Scientist: How does this 66-residue minibinder sit on its target, a YdhG-like domain-containing protein from Deinococcus?

Target: MPAEDFPRIYDRLKKILQKYEGVLTEHQSPTFTLDKESYGLRDPHNDGSAGFFGATVIQSKYVSFYLMPVYLEPGLLKDISPELKKRMQGKSCFNFKTYDEGLLDELDRLTEVGFAYYEAFHLVQPEPQT

Starting binder: SEEPKRFFAFFDAAMEGLAEESKPDEEDIPYFFALFDKYVDRGIYSPELFMEDMRKYLEEKRRERQ

Predicted structure:
């Protein structure tokens, strides 16, 4: 464990998500996260778990970062670096085995764009006026 | 828009279906998302059909552990 990057990667990914705790609320699904060390966020204004925004999970072979906005809007990915794209598994997950500050900084910026998209469609929709 | 609501409804139902079926292993999560991606790409937001496919996978895994 001390020789592996996983805790450092997780701490950085968690800090990326923690920027949004004031608007989003911590949420974890024991079934989805498999009782692993994890941190996740959801929109508190949606019923149930429909407001999932993103999560980071320490897995056995890598550290995963899930970002739901890029699933909903793939256009957010159009300008990401080839190196970050190589880390993707599926449409919303990024997996990291080694600490790479440049990739994690890029993911931080992508997450900010994703939050702005998510906020526009999920958190700041005005209530109908009577 | 309606698309995010339909997406989350399908996602939640798929997650609940997996949880009701069994406690997944770590390898089941990538399989779940690969299958989920196929359904979303086809525009088929049916938790029932999704879980039929997911159960076949889980059953095959159980046999291989024998």
């Amino acid at each position: 464990m001390p020789a592996e990057d996983f805790p450092r990667i997780y701490d950085r990914l968690k800090k990326i998500l923690q920027k949004y705790e004031g608007v989003l609320t911590e949420h974890q699904s024991p079934t989805f996260t498999l009782d692993k060390e994890s941190y996740g966020l959801r929109d508190p204004h949606n019923d149930g778990s429909a407001g999932f925004f993103g999560a980071t999970v320490i897995q056995s072979k890598y550290v995963s970062f899930y970002l739901m906005p890029v699933y909903l809007e793939p256009g957010l990915l159009k300008d990401i670096s080839p190196e970050l794209k190589k880390r993707m598994q599926g449409k919303s997950c990024f997996n990291f085995k080694t600490y790479d500050e440049g990739l994690l900084d890029e993911l931080d910026r992508l997450t900010e764009v994703g939050f702005a998209y998510y906020e526009a469609f999920h958190l700041v929709q005005p209530e109908p006026q009577t | 828009s309606e698309e995010p609501k339909r997406f989350f409804a399908f996602f939640d139902a798929a997650m609940e279906g997996l949880a009701e079926e069994s406690k997944p292993d770590e390898e089941d999560i990538p399989y779940f998302f690969a299958l989920f991606d196929k359904y979303v790409d086809r525009g088929i937001y049916s938790p029932e059909l999704f879980m039929e496919d997911m159960r076949k996978y889980l059953e095959e895994k159980r046999r291989e552990r024998q």

Colleague: It uses two helices and their connecting loop. On the first helix, Phe7, Phe8 and Phe11 gather around the target's Met68. On the second, Phe33 meets the target's Phe32 and Tyr66, and Asp41 forms a salt bridge with its Lys91. All structures and effects on binding here are computed, not measured.

Scientist: Would F7L with D41E be a step backward?

Colleague: Yes, predicted binding worsens. The binder's Phe7 rests against the target's Met68, Tyr71 and Leu72, while Asp41 pairs with Lys91. A smaller leucine or longer glutamate might spoil those fits, but the variant has no reliable pose to show which.

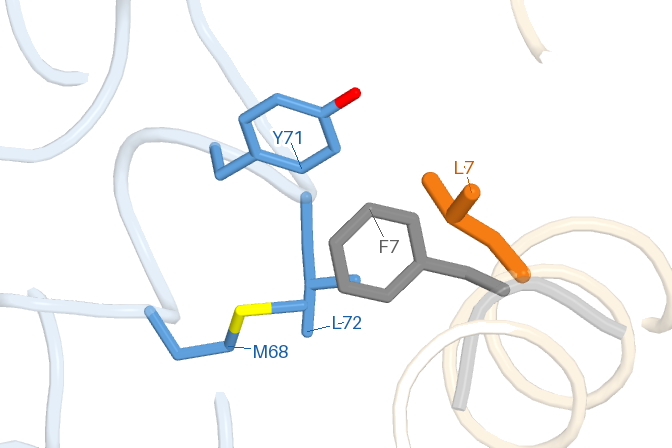
F7L beside the target's Met68, Tyr71 and Leu72, with the old side chain gray, the new one orange and target residues blue. These views use one predicted model apiece and draw its polar contacts as dashes; some don't hold up in repeat predictions, and the text doesn't count them.

Scientist: What affinity change is expected for E3Y with D12E?

Colleague: A decrease. The binder's Glu3 has no lasting target contact, and Asp12 lies against the target's Ser49. The variant cannot be placed confidently, so the cause is unclear.

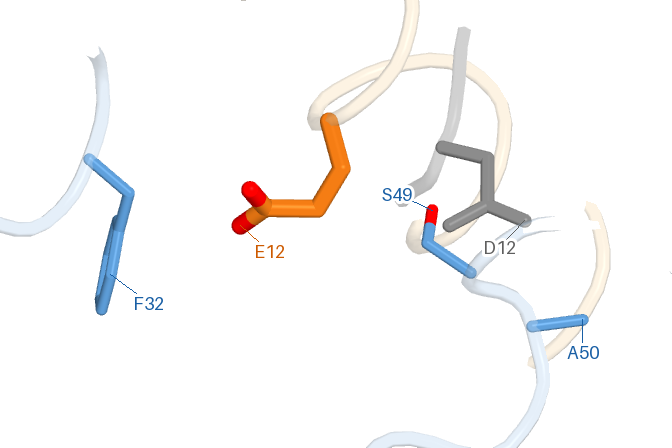
D12E, laid onto the parent's pose, near the target's Phe32, Ser49 and Ala50.

Scientist: Does F11R with D12E improve binding?

Colleague: No, it is predicted to weaken it, again with an uncertain pose. The binder's Phe11 covers the target's Met68, a greasy surface that plausibly suits arginine poorly. But D12E appears in both this pair and the previous one, and could contribute.

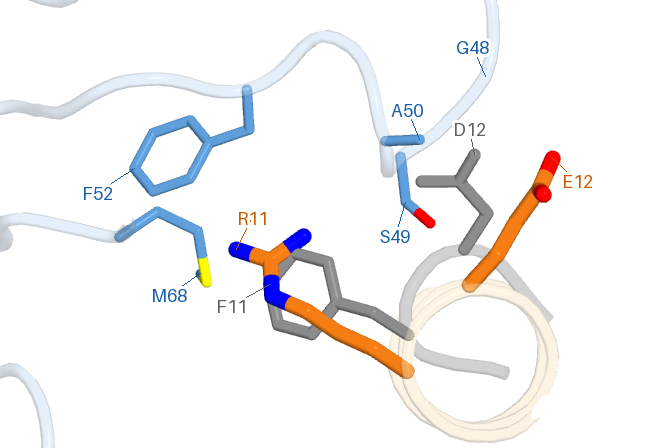
F11R and D12E near the target's Ser49, Ala50, Phe52 and Met68.

Scientist: Does D25N favour binding or disfavour it?

Colleague: The prediction strongly favours it, so this becomes the parent sequence. In the binder's loop, Asp25 has no steady contact, and asparagine only grazes the target's Leu34. Elsewhere, binder Pro4, Phe8 and Phe11 gain packing against target Leu123, Gly51 and Phe32, respectively. Shedding a negative charge near the target's Asp35 may help the binder settle.

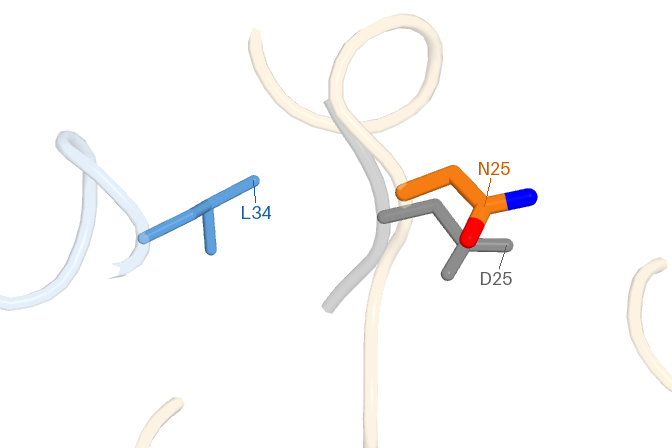
D25N beside the target's Leu34.

Scientist: Could N25I boost binding?

Colleague: No, predicted binding falls sharply. Isoleucine also just brushes the target's Leu34, but binder Phe11 and Ile29 leave the target's Phe32, and Ala19 leaves its Thr31, which Ile29 now touches. Removing the charge is evidently not enough; the loop may need asparagine's polarity or backbone flexibility.

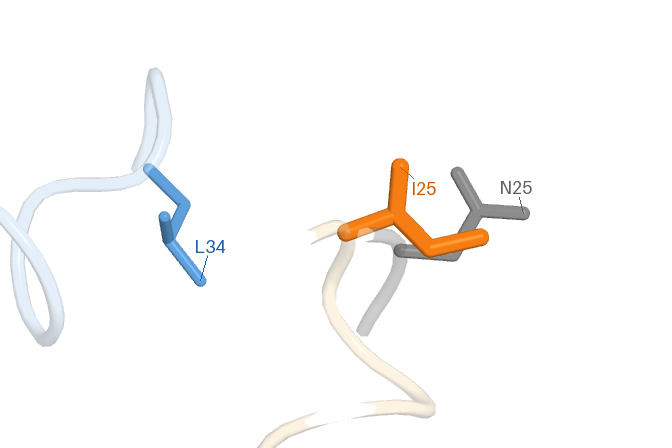
N25I beside the target's Leu34.

Scientist: Is N25D with R42E worth synthesizing for tighter binding?

Colleague: No, it is expected to bind worse. Binder position 25 still skims the target's Leu34, and position 42 has no steady contact either way. Contacts don't explain the drop, though it fits the earlier preference for asparagine over aspartate.

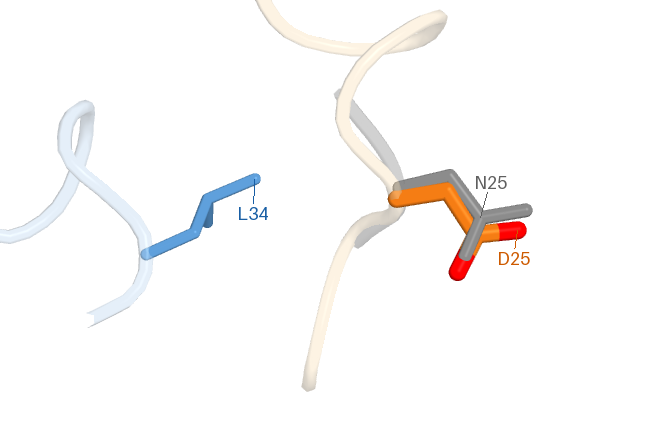
N25D beside the target's Leu34.

Scientist: Would F7R with F36M set the binder back?

Colleague: No, it is a predicted step forward, and both join the parent sequence. The binder's Arg7 gives up the target's Met68 but keeps Tyr71 and Leu72, adding hydrogen bonding to the Tyr71 backbone. Arginine can pack with its stem while bonding through its tip. Binder Met36 hardly reaches Tyr71, where Phe36 packs. The pose also shifts, bringing binder Pro4 onto the target's Leu72 and Phe8 onto its His122, so neither substitution gets sole credit.

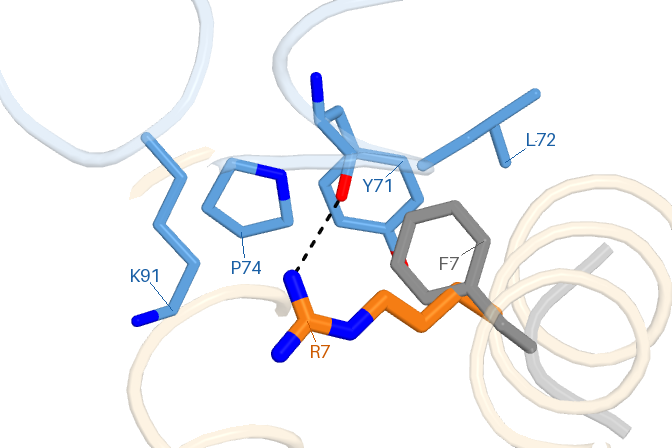
F7R, with the old binder laid onto the new pose, near the target's Tyr71, Leu72, Pro74 and Lys91.

Scientist: How is affinity expected to change with F33Y?

Colleague: It drops steeply, and no dependable pose emerges. The binder's Phe33 packs against the target's Tyr66. Tyrosine adds only a hydroxyl, which perhaps lacks room or a hydrogen-bonding partner there.

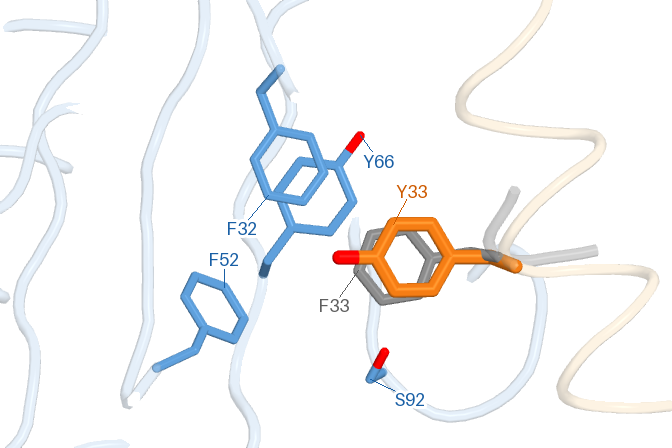
F33Y among the target's Phe32, Phe52, Tyr66 and Ser92.

Scientist: Does L18I with E26H improve binding?

Colleague: No, the prediction is roughly neutral, so the parent sequence stays. Either side chain at binder position 18 touches the target's Thr31. His26 replaces glutamate's like-charge encounter with the target's Asp35 by a hydrogen bond, but loses packing along Leu34 to Lys36. Those effects may cancel.

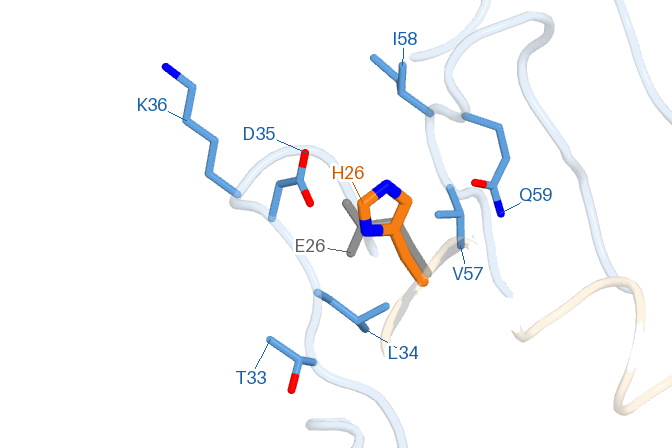
E26H near the target's Thr33, Asp35, Lys36 and Gln59.

Scientist: Does E26D with F33M favour binding or disfavour it?

Colleague: The prediction disfavours it heavily. Binder Asp26 keeps most of glutamate's contacts, including the repulsion from the target's Asp35, but loses a backbone hydrogen bond to its Gln59. Binder Met33 still meets the target's Tyr66, though without a flat ring, and Ala19 slips off Thr31. This pair alone can't assign the cause.

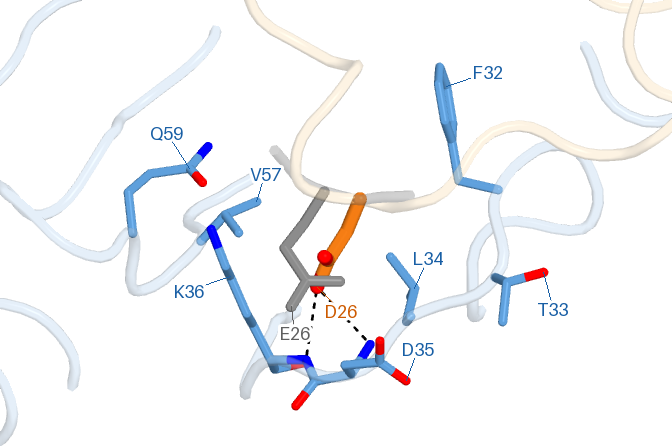
E26D near the target's Thr33, Asp35, Lys36 and Gln59.

Scientist: Could E26D by itself strengthen binding?

Colleague: No, predicted binding stays level. Binder Asp26 keeps the backbone bonds to the target's Thr33 and Gln59, and both it and Glu27 form salt bridges with the target's Lys36, without clear benefit. That points to F33M as the main liability in the previous pair.

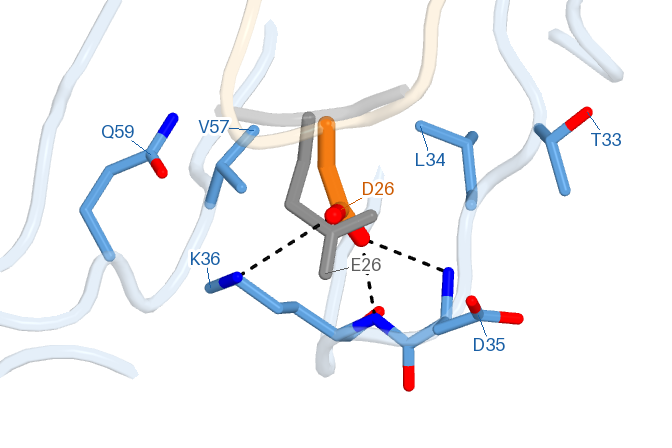
E26D near the target's Thr33, Leu34, Lys36 and Gln59.

Scientist: Is D12Q with E26K worth making?

Colleague: Yes, it is predicted to bind better, and both enter the parent sequence. Where binder Glu26 sits uncomfortably near the target's Asp35, Lys26 forms salt bridges with Asp35 and Glu37, packs on Val57 and hydrogen-bonds to the Ile58 backbone. Binder Gln12 still touches the target's Ala50 but loses aspartate's bond to that backbone. Charge matching is an appealing explanation, though neither substitution is tested alone.

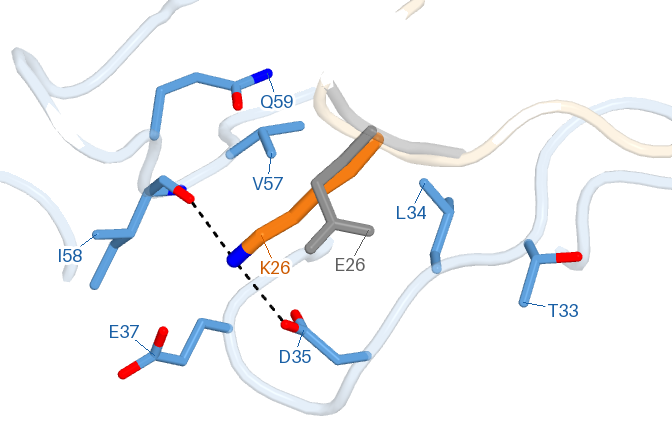
E26K near the target's Asp35, Glu37, Val57 and Ile58.

Scientist: Would K23E with F32L be a step backward?

Colleague: Yes, modelled binding worsens. Binder position 23 only brushes the target's Pro30 and Thr31 either way, and Leu32, like the ring it replaces, meets the target's own Phe32. But binder Pro24 leaves that residue, and both Pro24 and Lys26 lose their backbone bonds to the target's Thr33. Either substitution might unseat the loop.

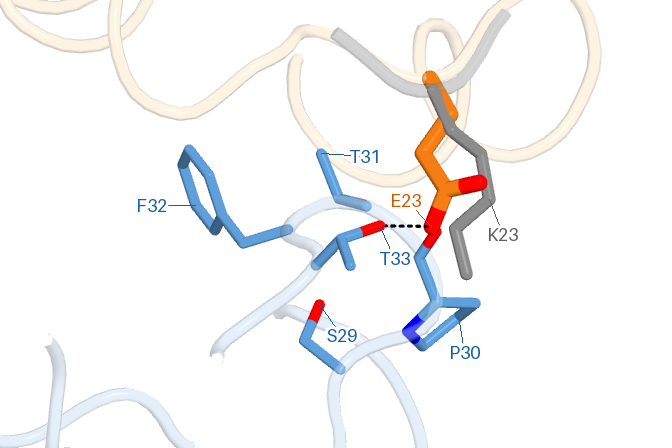
K23E near the target's Pro30, Thr31 and Thr33.

Scientist: What is the expected affinity change for P4L with R7F?

Colleague: A large decrease. Binder Pro4 nestles against the target's Leu72 and Phe121, whereas leucine scarcely reaches Leu72 and His122. Binder Phe7 keeps Tyr71 and Leu72 but loses arginine's hydrogen bond and Pro74 contact. Binder Lys5 and Phe8 also leave the target's Phe121, and Phe11 its Phe52, suggesting a loosened first helix.

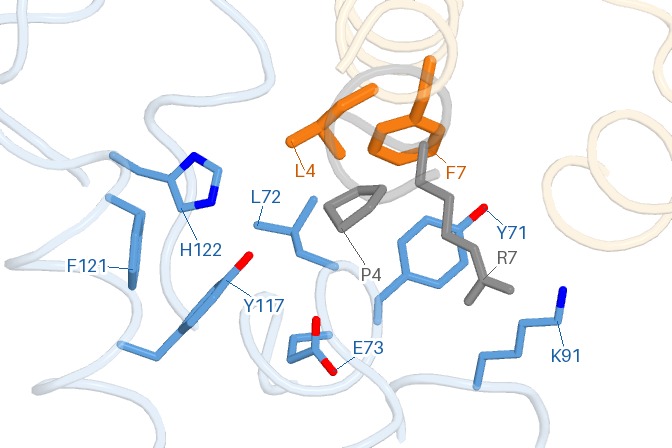
R7F and P4L near the target's Tyr71, Leu72, Phe121 and His122.

Scientist: Does L18F with A19D improve binding?

Colleague: No, it is computed to be about neutral, and isn't kept. Binder Phe18 touches the target's Thr31 as leucine does, while Asp19 gives up alanine's contact with it. This edge seems tolerant.

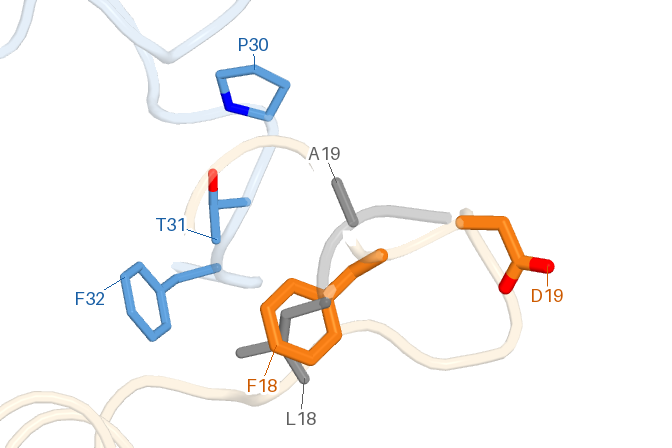
L18F and A19D near the target's Pro30, Thr31 and Phe32.

Scientist: Does P4L alone favour binding or disfavour it?

Colleague: It is strongly disfavoured in the prediction. Binder Leu4 packs on the target's Tyr117 and Phe121 but loses proline's contact with Leu72. Binder Lys5 leaves Phe121, and Arg7 leaves Leu72. Compact, rigid proline probably seats the start of the helix better. P4L could thus explain the loss seen with R7F, leaving arginine's own contribution unsettled.

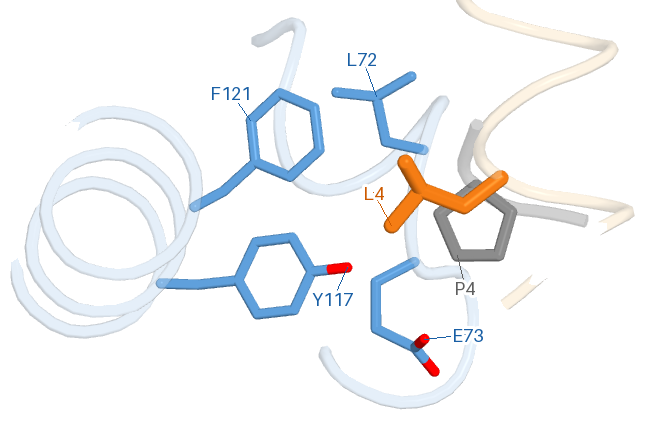
P4L near the target's Leu72, Tyr117 and Phe121.

Scientist: Which design comes out best overall?

Colleague: The one carrying D25N, F7R, F36M, D12Q and E26K. It is predicted to bind far better than the start, with a confidently modelled interface.

Final binder: SEEPKRRFAFFQAAMEGLAEESKPNKEDIPYFFALMDKYVDRGIYSPELFMEDMRKYLEEKRRERQ

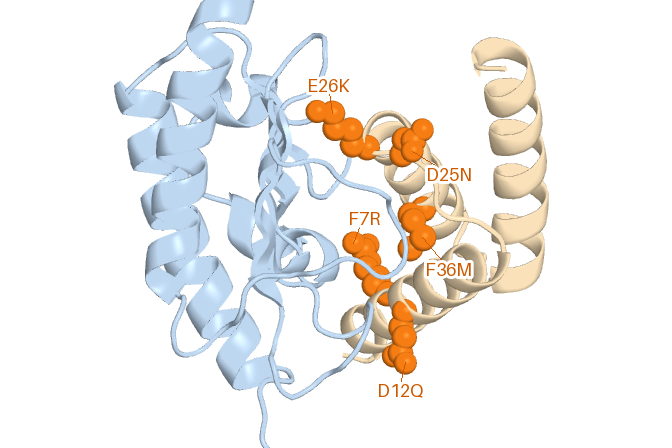
The final complex, with the target pale blue, the binder pale orange and side chains that differ from the start as orange spheres.

Scientist: So what does this target want from a binder?

Colleague: On the binder's first helix, the predictions favour proline at 4 against the target's Leu72 and Phe121. The best design also has aromatic rings at 8 and 11, covering the target's Phe121, His122, Phe52 and Met68, and arginine at 7 bonding to its Tyr71 backbone. In the binder's loop they favour neutral, polar asparagine at 25, with the flanking backbone paired to the target's Thr33. On the second helix they favour phenylalanine at 33 against the target's Tyr66, alongside lysine at 26 facing Asp35 and Glu37, and aspartates at 37 and 41 meeting Lys91. Support for Arg7 and Lys26 comes only from paired substitutions.

They argue against leucine at binder position 4, isoleucine or aspartate at 25, and tyrosine or probably methionine at 33, while positions 18 and 19 look more forgiving.